Target: Phosphotransferase system EIIB component type 2/3 domain-containing protein, from Erysipelotrichaceae (possibly one domain of it): MKKIILLCIHGMSAHLIAQKLQEALPETEIISMGIEQLAINDEISQILLAPQIRYCENELKNTYPNILIQVISMDNYASMDVMGIIEECKI

Starting binder, an antibody Fv whose heavy chain (HC) and light chain (LC) are each numbered sequentially: VH: QVQLVQSGAELKKPGASVKLSCKASGYTFERYLMSWVKQATGQGLEWIGEILLRIDFIYYNEKFKGRATLTADKSTSTAYMELRSLRSEDSAVYFCARSKSGIYLDIWGTGTTVTVSS VL: DIQMTQSPSSLSASVGDRVTITCKASDHVLIDLAWYQQKPGQAPRLLISGGEILHTGVPSRFSGSGTGKDYTLTISSLQPEDFATYYCQQSFDAPETFGGGTKVEIK

Predicted complex (target, then binder):
């Protein structure tokens, strides 16, 4: 089963987006968590970054070079465009 | 109980620096973010920046970038904010406040009054 | 930066009144909005997170609602301890920004 982390820093919006993504991707496990709680294991295939933490993209890519790390665009995130997020982040 | 205790009032002259402290207790310090907020007399609240203690990442409000420095000492559970090249408009109460993903500024420090006068 | 416009800037009310305070964001903040109460000489206190979630220990007469750009804090029956200044805050995009505040005064 594919596991994807939606990583955030503030607020409830990431939980809401993760819930919407999970409804659209029933065979994929979508896990939202704060960057202060980030835990990576061999089961994680991809990390999606909420736009609020886009500043961490390069540091995270350097720390986890074997994991696909994608920033969700502000436009898709703010509009809750689940299909746009899926296409944009190559899920 | 969860507390943030801040250092005492500071009286400074223009051009000086000040370093404020914020001692945390009652929780695991590095599992939260620490934010700093300015409140000038008769003004609202202005966010200075935050430090993500787990990864030592710091984000500054552009308004304070270059003058403010956020640091922390994890062994003493103490956050610090240094503000350099003080001006009269830096006279304010400065708060530290804790946050966690999904929880905004849930615990606030007692505040430190900084007065900058010639 | 996302600007938060809070209204009214002040209001006068009596104990028992229903009070409504609004906060409008210049861009969508997708429920990443909090409300704080501040009394003179004190630090702010978190009331509402996620636009509508009551923080632990906050009386149920406080409620939040809204989505997108428009959010409301309501006090259903004002109590003597509720005379304070109220601030909204967005945490959707850095820098985090606060509304200008609403001072609730005794009539």
């Amino acid at each position: 089963m594919k596991k994807i982390i939606l990583l955030c820093i503030h607020g409830m919006s990431a939980h809401l987006i993760a819930q919407k993504l999970q409804e659209a991707l029933p065979e994929t496990e979508i896990i939202s968590m704060g960057i202060e709680q980030l835990a990576i294991n061999d089961e994680i295939s991809q990390i999606l970054l909420a736009p609020q933490i886009r500043y961490c993209e390069n540091e995270l890519k350097n720390t986890y070079p074997n994991i696909l790390i994608q920033v969700i665009s502000m436009d898709n995130y703010a509009s809750m465009d689940v299909m746009g997020i899926i296409e944009e982040c190559k899920i | 109980q969860v507390q943030l205790v801040q250092s005492g009032a500071e009286l400074k002259k223009p051009g000086a620096s000040v370093k404020l402290s914020c001692k945390a207790s009652g929780y695991t310090f590095e599992r939260y973010l620490m934010s700093w907020v300015k409140q000038a007399t008769g003004q609202g609240l202005e966010w200075i920046g935050e430090i993500l203690l787990r990864i030592d990442f710091i984000y500054y409000n552009e308004k304070f970038k270059g003058r403010a420095t956020l640091t922390a000492d994890k062994s003493t559970s103490t956050a610090y904010m240094e503000l350099r090249s003080l001006r009269s408009e830096d006279s304010a109460v400065y708060f530290c406040a804790r946050s966690k993903s999904g929880i905004y500024l849930d615990i606030w420090g007692t505040g430190t009054t900084v007065t900058v006068s010639s | 930066d996302i600007q938060m416009t809070q209204s009214p800037s002040s209001l006068s009310a009596s104990v028992g009144d229903r009070v409504t305070i609004t906060c409008k964001a210049s861009d969508h903040v997708l429920i990443d909005l909090a409300w704080y109460q501040q009394k003179p000489g004190q630090a702010p206190r978190l009331l509402i997170s996620g636009g509508e979630i009551l923080h632990t220990g906050v009386p149920s007469r406080f409620s939040g609602s809204g989505t997108g750009k428009d959010y409301t804090l309501t006090i259903s029956s004002l109590q003597p301890e509720d005379f304070a200044t109220y601030y909204c805050q967005q945490s959707f995009d850095a820098p985090e920004t606060f509304g200008g505040g609403t001072k609730v005064e005794i009539k």

Every structure and every outcome below is computed, each binding label coming from a model's rating of the interface; nothing has been measured, and whether any variant really binds is unknown.

### Variant 1: HC F57L + HC G102R + LC D93Y

Tell me if HC F57L + HC G102R + LC D93Y, made together on the starting design, compromises binding.

Prediction: Yes, binding is compromised, and the starting design remains the running best. In that design, HC F57 (CDR-H2) lies against target Y55 and C56, HC G102 (CDR-H3) only grazes G11 and M12, and LC D93 (CDR-L3) forms a salt bridge with target R54 and touches M74. The variant's own pose is too uncertain to read new contacts. One likely factor is that tyrosine cannot replace the negative charge facing target R54, but the three replacements are not separated.

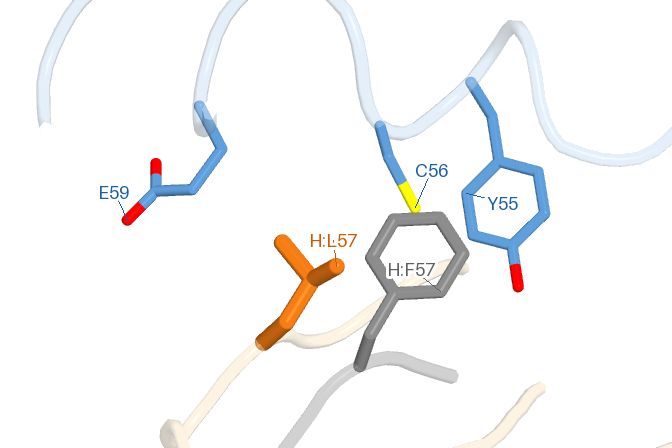
Close-up of HC F57L, with the old side chain in gray, the new one in orange and target residues Y55, C56 and E59 in blue. Here and below, any dashes link polar atoms that lie close in one sampled model; the text follows the consensus of the predictions, so the two can differ.

### Variant 2: LC D32T + LC S91H

Explain how LC D32T + LC S91H changes binding to the target.

Prediction: It erodes binding, so the running best is unchanged. LC D32 (CDR-L1) is richly connected before the change: its side chain hydrogen-bonds to S13 and Q52 and to the backbone of M12 and S13, and it also rests against G11 and S13. LC S91 (CDR-L3) sits against H10. No reliable pose shows what replaces these contacts. Threonine is polar but uncharged, so it may not sustain the aspartate's network; histidine's share of the loss is unknown.

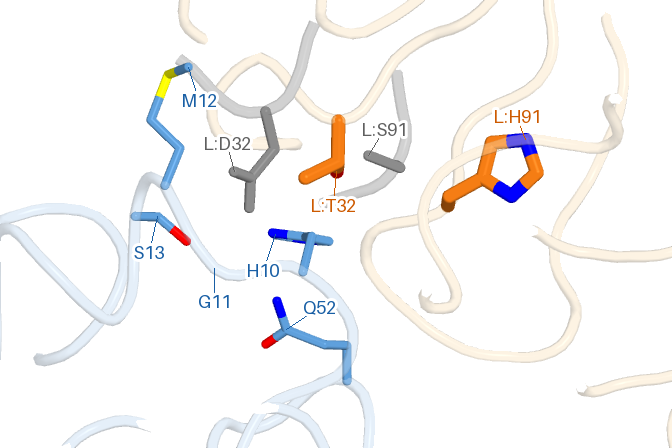
Close-up of LC D32T + S91H beside target residues H10, G11, M12, S13 and Q52.

### Variant 3: LC D32T + LC D93N

If we introduced LC D32T + LC D93N, should we expect the binder to improve?

Prediction: No, expect a decline; the running best stays in place. Both positions are aspartates in the light chain. D32 holds the hydrogen bonds around M12, S13 and Q52, while D93 pairs with target R54 and touches M74. The new contacts cannot be read with confidence. Asparagine is close to aspartate in size but has no charge, so losing the salt bridge is a plausible contributor, alongside whatever D32T costs.

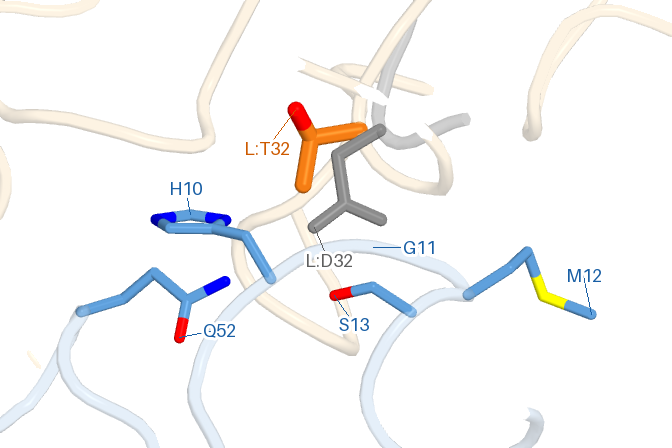
Close-up of LC D32T, laid onto the earlier design's pose, with target residues H10, G11, M12, S13 and Q52.

### Variant 4: HC R54D + LC E96R

Tell me if HC R54D + LC E96R compromises binding.

Prediction: Yes, it is expected to weaken binding, and the running best does not change. HC R54 (CDR-H2) lies along target E36, and its side chain hydrogen-bonds to the backbone of L38. LC E96 (CDR-L3) hydrogen-bonds to H10 and packs against it. The variant's pose is unclear, but R54D would put a negative charge near the negative E36, which probably hurts. The effect of E96R cannot be separated from it.

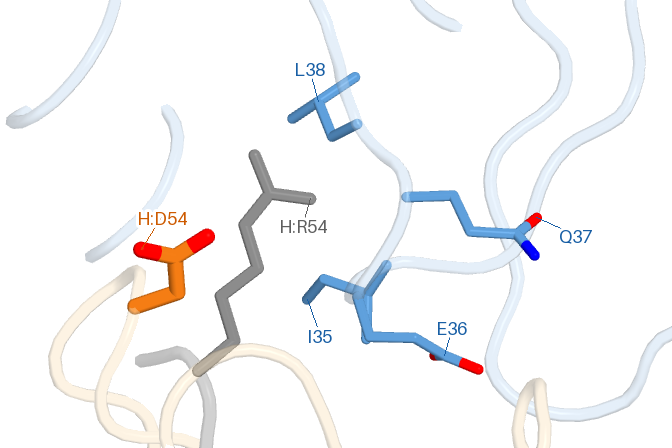
Close-up of HC R54D with target residues I35, E36, Q37 and L38.

### Variant 5: LC L30W + LC D93S

Explain how LC L30W + LC D93S changes binding to the target.

Prediction: It weakens binding, leaving the running best as it was. LC L30 (CDR-L1) nestles against S13, Y77 and M80, and D93 again supplies the salt bridge to target R54. Serine is small and uncharged, so that pairing cannot persist. Tryptophan is much bulkier than leucine and may fit poorly, though without a dependable pose this stays a guess.

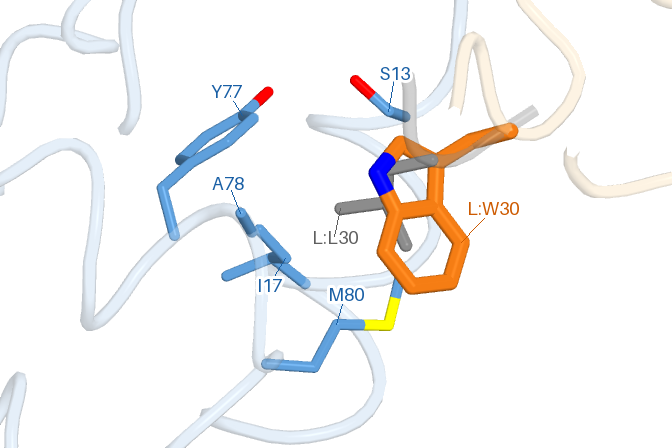
Close-up of LC L30W with target residues S13, I17, Y77, A78 and M80.

### Variant 6: LC L30Y + LC E96Y

If we introduced LC L30Y + LC E96Y, should we expect the binder to improve?

Prediction: No, expect a decline, with the running best kept. L30 provides nonpolar contact with S13, Y77 and M80; E96 both hydrogen-bonds to and packs on H10. Two large aromatic side chains take their places, and where they settle is not confidently modelled. Excess size is a possible reason, but the contacts do not settle which replacement matters.

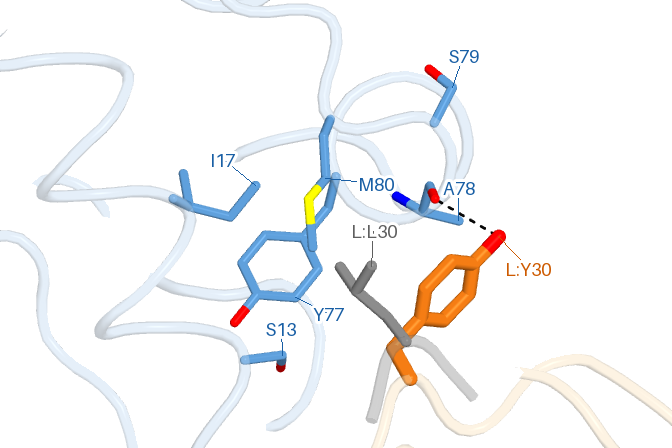
Close-up of LC L30Y with target residues S13, I17, Y77, A78, S79 and M80.

### Variant 7: HC Y104G + LC E96L

Tell me if HC Y104G + LC E96L compromises binding.

Prediction: It doesn't; binding is predicted to strengthen, and this variant becomes the running best. HC Y104 (CDR-H3) gives up its packing on G11, and the glycine has only slight contact with H10. LC L96 loses the hydrogen bond to H10 but still packs on it. Elsewhere in CDR-H3, HC S101 now packs on I9 and hydrogen-bonds to E36, and the backbone of HC G102 pairs with that of H10. Removing the bulky tyrosine may let the loop sit closer, but the two replacements arrive together.

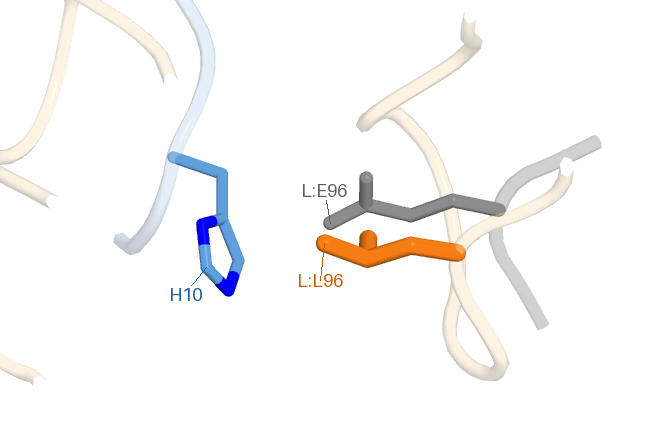
Close-up of LC E96L with target residue H10.

### Variant 8: HC R31S + HC G102F

Explain how HC R31S + HC G102F changes binding to the target.

Prediction: It boosts binding, and the variant is carried forward as the running best. HC R31 (CDR-H1) had only light contact with E36 and Q37; S31 makes a hydrogen bond to Q37 through its own backbone. At HC 102, glycine offered only a backbone hydrogen bond with H10. Phenylalanine keeps that bond and adds packing on C8, M12, H15, S32 and M33. Its large nonpolar surface probably suits the two methionines, though R31S may contribute too.

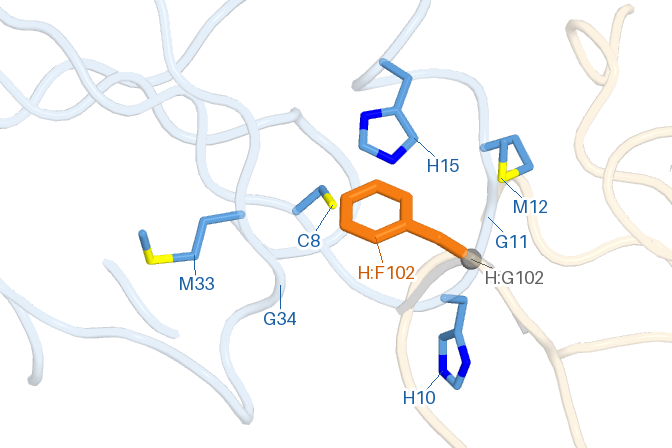
Close-up of HC G102F with target residues C8, H10, G11, M12, H15, M33 and G34.

### Variant 9: HC F102N + LC S91H

If we introduced HC F102N + LC S91H, should we expect the binder to improve?

Prediction: No, expect a steep decline; the running best stands. HC N102 touches only G11 and M12 and hydrogen-bonds to the backbone of M12, giving up C8, H15, S32, M33 and the backbone pairing with H10. LC H91 exchanges packing on H10 for a hydrogen bond to its backbone. The likeliest cost is the lost aromatic surface at HC 102, since a small polar side chain cannot cover the same area, but S91H is not excluded.

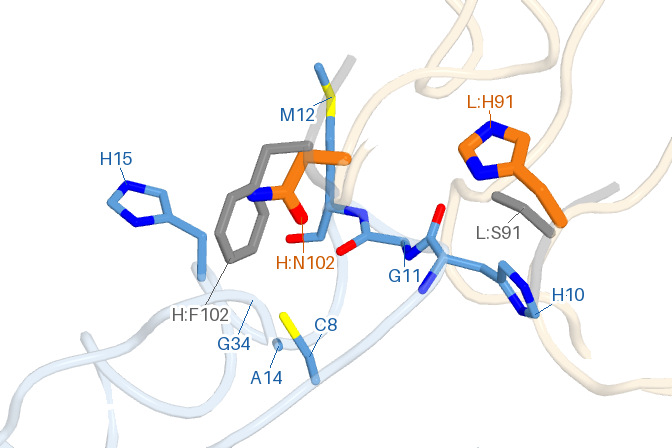
Close-up of HC F102N and LC S91H with target residues C8, H10, G11, M12, A14, H15 and G34.

### Variant 10: HC S31N + HC L33K + HC Y59M

Tell me if HC S31N + HC L33K + HC Y59M compromises binding.

Prediction: No, binding is expected to stay about the same, so the running best is retained. HC K33 (CDR-H1) keeps the packing of L33 on I9 and E36, and adds a salt bridge with E36 and a hydrogen bond to the backbone of I9. Against that, N31 loses the backbone hydrogen bond to Q37, and M59 (CDR-H2) loses the tyrosine's packing on target Y55. Gains and losses may roughly cancel.

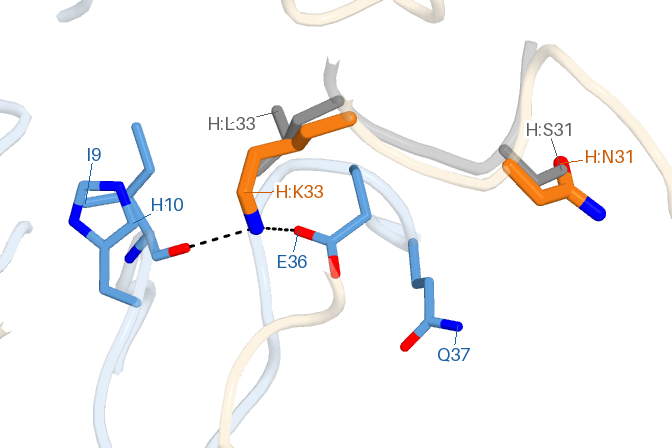
Close-up of HC L33K and S31N with target residues I9, H10, E36 and Q37.

### Variant 11: LC L30I + LC D32H

Explain how LC L30I + LC D32H changes binding to the target.

Prediction: It erodes binding badly, and the running best is untouched. LC I30 now packs only on A78, where L30 met S13, Y77 and M80. LC H32 retains much of the aspartate's role, including hydrogen bonds to S13 and its backbone, but swaps the bond to the backbone of M12 for one to that of H10. Even modest changes in shape and charge seem costly here, although these contacts alone do not fully explain so large a drop.

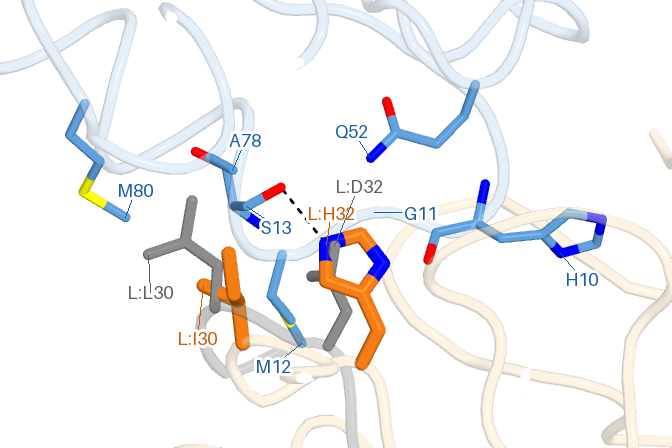
Close-up of LC D32H and L30I with target residues H10, G11, M12, S13, Q52, A78 and M80.

### Variant 12: HC S99I + LC A94I

If we introduced HC S99I + LC A94I, should we expect the binder to improve?

Prediction: Yes, improvement is expected, and this variant becomes the running best. HC S99 (CDR-H3) scarcely met H10; I99 packs on it. LC A94 (CDR-L3) had no steady contact, and I94 reaches target Y55. Some contacts to Q37 disappear, while HC E50 gains a hydrogen bond to target Y55. Larger nonpolar side chains beside two ring-bearing target residues plausibly help, with no way to rank the two replacements.

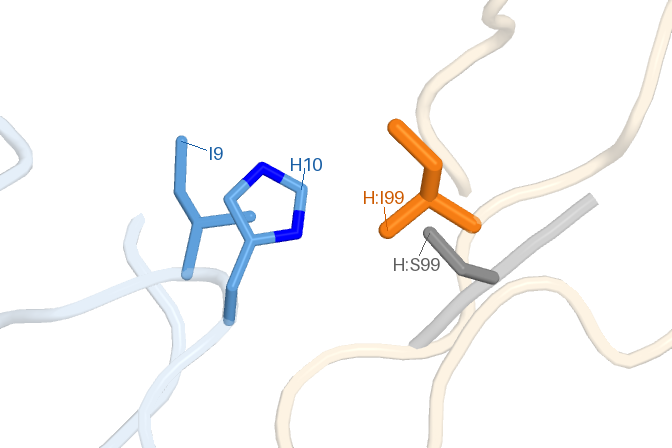
Close-up of HC S99I with target residues I9 and H10.

### Variant 13: HC L52I + HC I55F + HC S101T

Tell me if HC L52I + HC I55F + HC S101T compromises binding.

Prediction: It doesn't; it strengthens binding, and the variant is carried forward as the running best. In CDR-H2, I52 keeps the contacts of L52 with I9, I35 and target Y55, while F55 packs on I35 where I55 had only brushed E59. In CDR-H3, T101 keeps its packing on I9 and its hydrogen bond to E36, and adds G34. HC F57 also shifts from target Y55 to I35 and L60. The added nonpolar contact around I35 is a reasonable explanation, though the credit is shared.

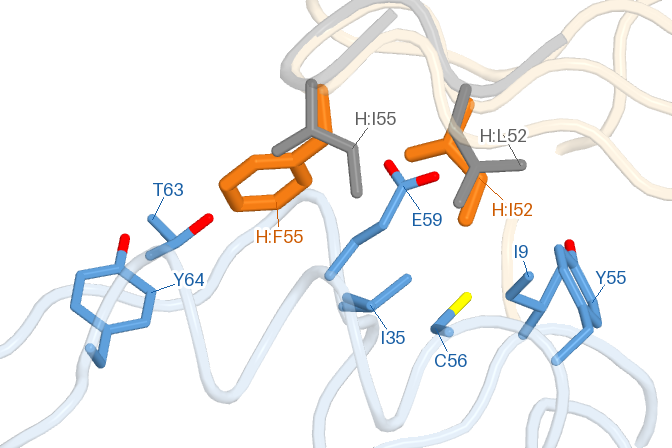
Close-up of HC L52I and I55F with target residues I9, I35, Y55, C56, E59, T63 and Y64.

### Variant 14: HC Y59R + HC I99F

Explain how HC Y59R + HC I99F changes binding to the target.

Prediction: It erodes binding, and the running best holds. The replaced residues keep their partners: HC R59 still packs on target Y55, and HC F99 still packs on H10. The changes appear nearby, where HC E50 loses its hydrogen bond and packing on target Y55 and turns to H10, and HC I52 also leaves target Y55. Those losses may matter, but gains at L38 and L60 accompany them, so the contacts explain the result only in part.

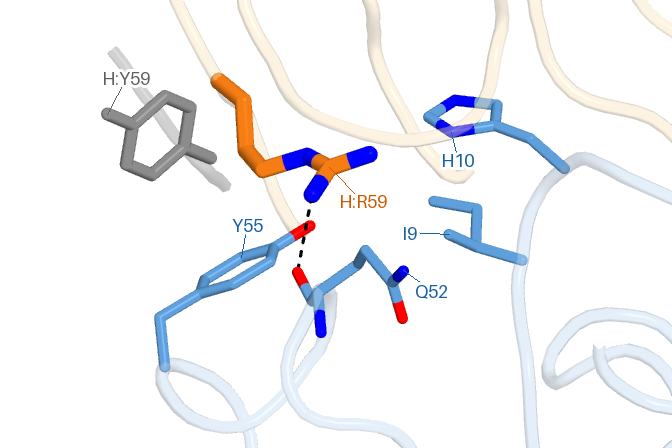
Close-up of HC Y59R with target residues I9, H10, Q52 and Y55.

### Variant 15: HC F102S + LC D32M

If we introduced HC F102S + LC D32M, should we expect the binder to improve?

Prediction: No, expect a severe decline; the running best is kept. HC S102 preserves the backbone pairing with I9 and hydrogen-bonds to the backbone of G11, but loses the phenylalanine's packing on C8, M12 and M33. LC M32 packs on H10, G11, S13 and Q52, yet makes none of the aspartate's hydrogen bonds. A small polar residue replaces a large nonpolar one, and a nonpolar residue replaces a charged one; both exchanges probably hurt.

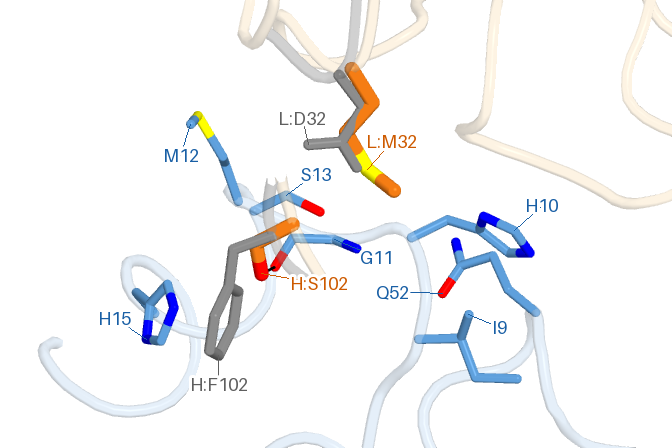
Close-up of HC F102S and LC D32M with target residues I9, H10, G11, M12, S13, H15 and Q52.

### Variant 16: HC R54M + HC F57R + LC F92V

Tell me if HC R54M + HC F57R + LC F92V compromises binding.

Prediction: Yes, binding is strongly compromised, and the running best stays. HC M54 still packs on E36 but loses the arginine's hydrogen bonds to the backbone of E36 and L38. HC R57 contacts only target Y55, leaving I35, C56, E59 and L60. LC V92 (CDR-L3) keeps M74 and Y77 but loses S13, A78 and the backbone hydrogen bond to Q52. Lost charge and lost aromatic surface are both likely causes, and the variant cannot apportion them.

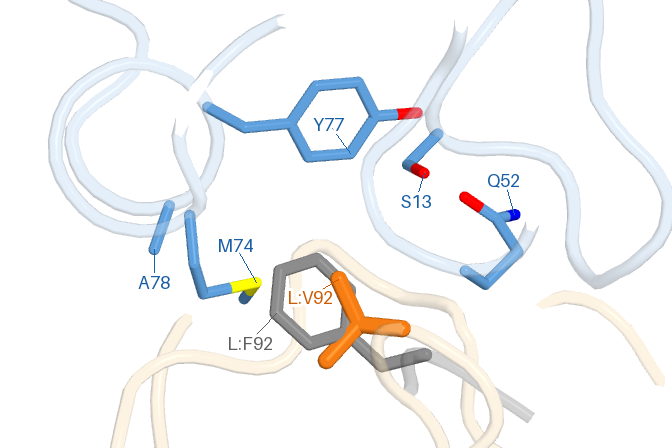
Close-up of LC F92V with target residues S13, Q52, M74, Y77 and A78.

### The overall best

The overall best is the variant that added HC L52I + HC I55F + HC S101T to the earlier gains. It is predicted to bind far better than the starting design.

Final design: VH: QVQLVQSGAELKKPGASVKLSCKASGYTFESYLMSWVKQATGQGLEWIGEIILRFDFIYYNEKFKGRATLTADKSTSTAYMELRSLRSEDSAVYFCARIKTFIGLDIWGTGTTVTVSS VL: DIQMTQSPSSLSASVGDRVTITCKASDHVLIDLAWYQQKPGQAPRLLISGGEILHTGVPSRFSGSGTGKDYTLTISSLQPEDFATYYCQQSFDIPLTFGGGTKVEIK

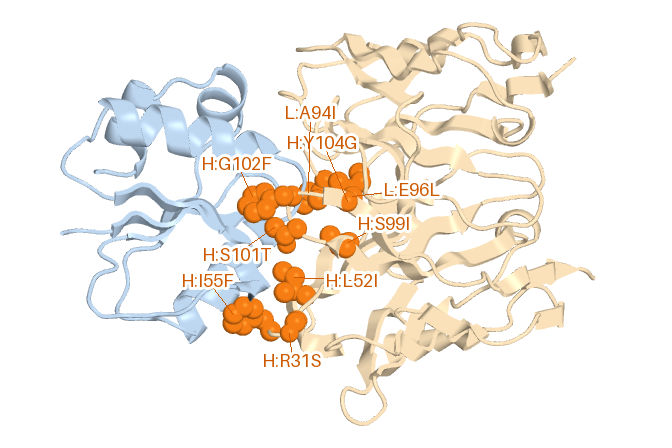
The whole final complex, with the target in pale blue, the binder in pale orange and the side chains that differ from the start as orange spheres.

### What this target wants from a binder

The predictions favor a large aromatic residue at HC 102, against C8, M12 and M33. Phenylalanine arrives with a gain, and both variants that replace it with a small polar residue fall far, though always with a light-chain change alongside. HC F57 and F55 extend the nonpolar contact to I35, and F57 also reaches C56, E59 and L60. Leucine or arginine at 57 appears only in weaker variants.

Charge matters at selected points. HC R54 is best kept beside E36 and the backbone of L38, since aspartate and methionine both accompany losses. LC D93 faces target R54, and no uncharged replacement tried there comes with a gain. LC D32 serves G11, M12 and S13; threonine, histidine and methionine all coincide with declines.

Around H10, modest nonpolar side chains are favored: leucine at LC 96 and isoleucine at HC 99. LC L30 and F92 are best left alone beside Y77 and A78. HC 33 looks more tolerant, as lysine there comes with no clear net change.

What to avoid, then, is stripping nonpolar bulk from HC 102 or HC 57, or removing the charges at HC 54, LC 32 and LC 93. Because every variant combines replacements, these remain predicted tendencies; single replacements would be needed to confirm each one.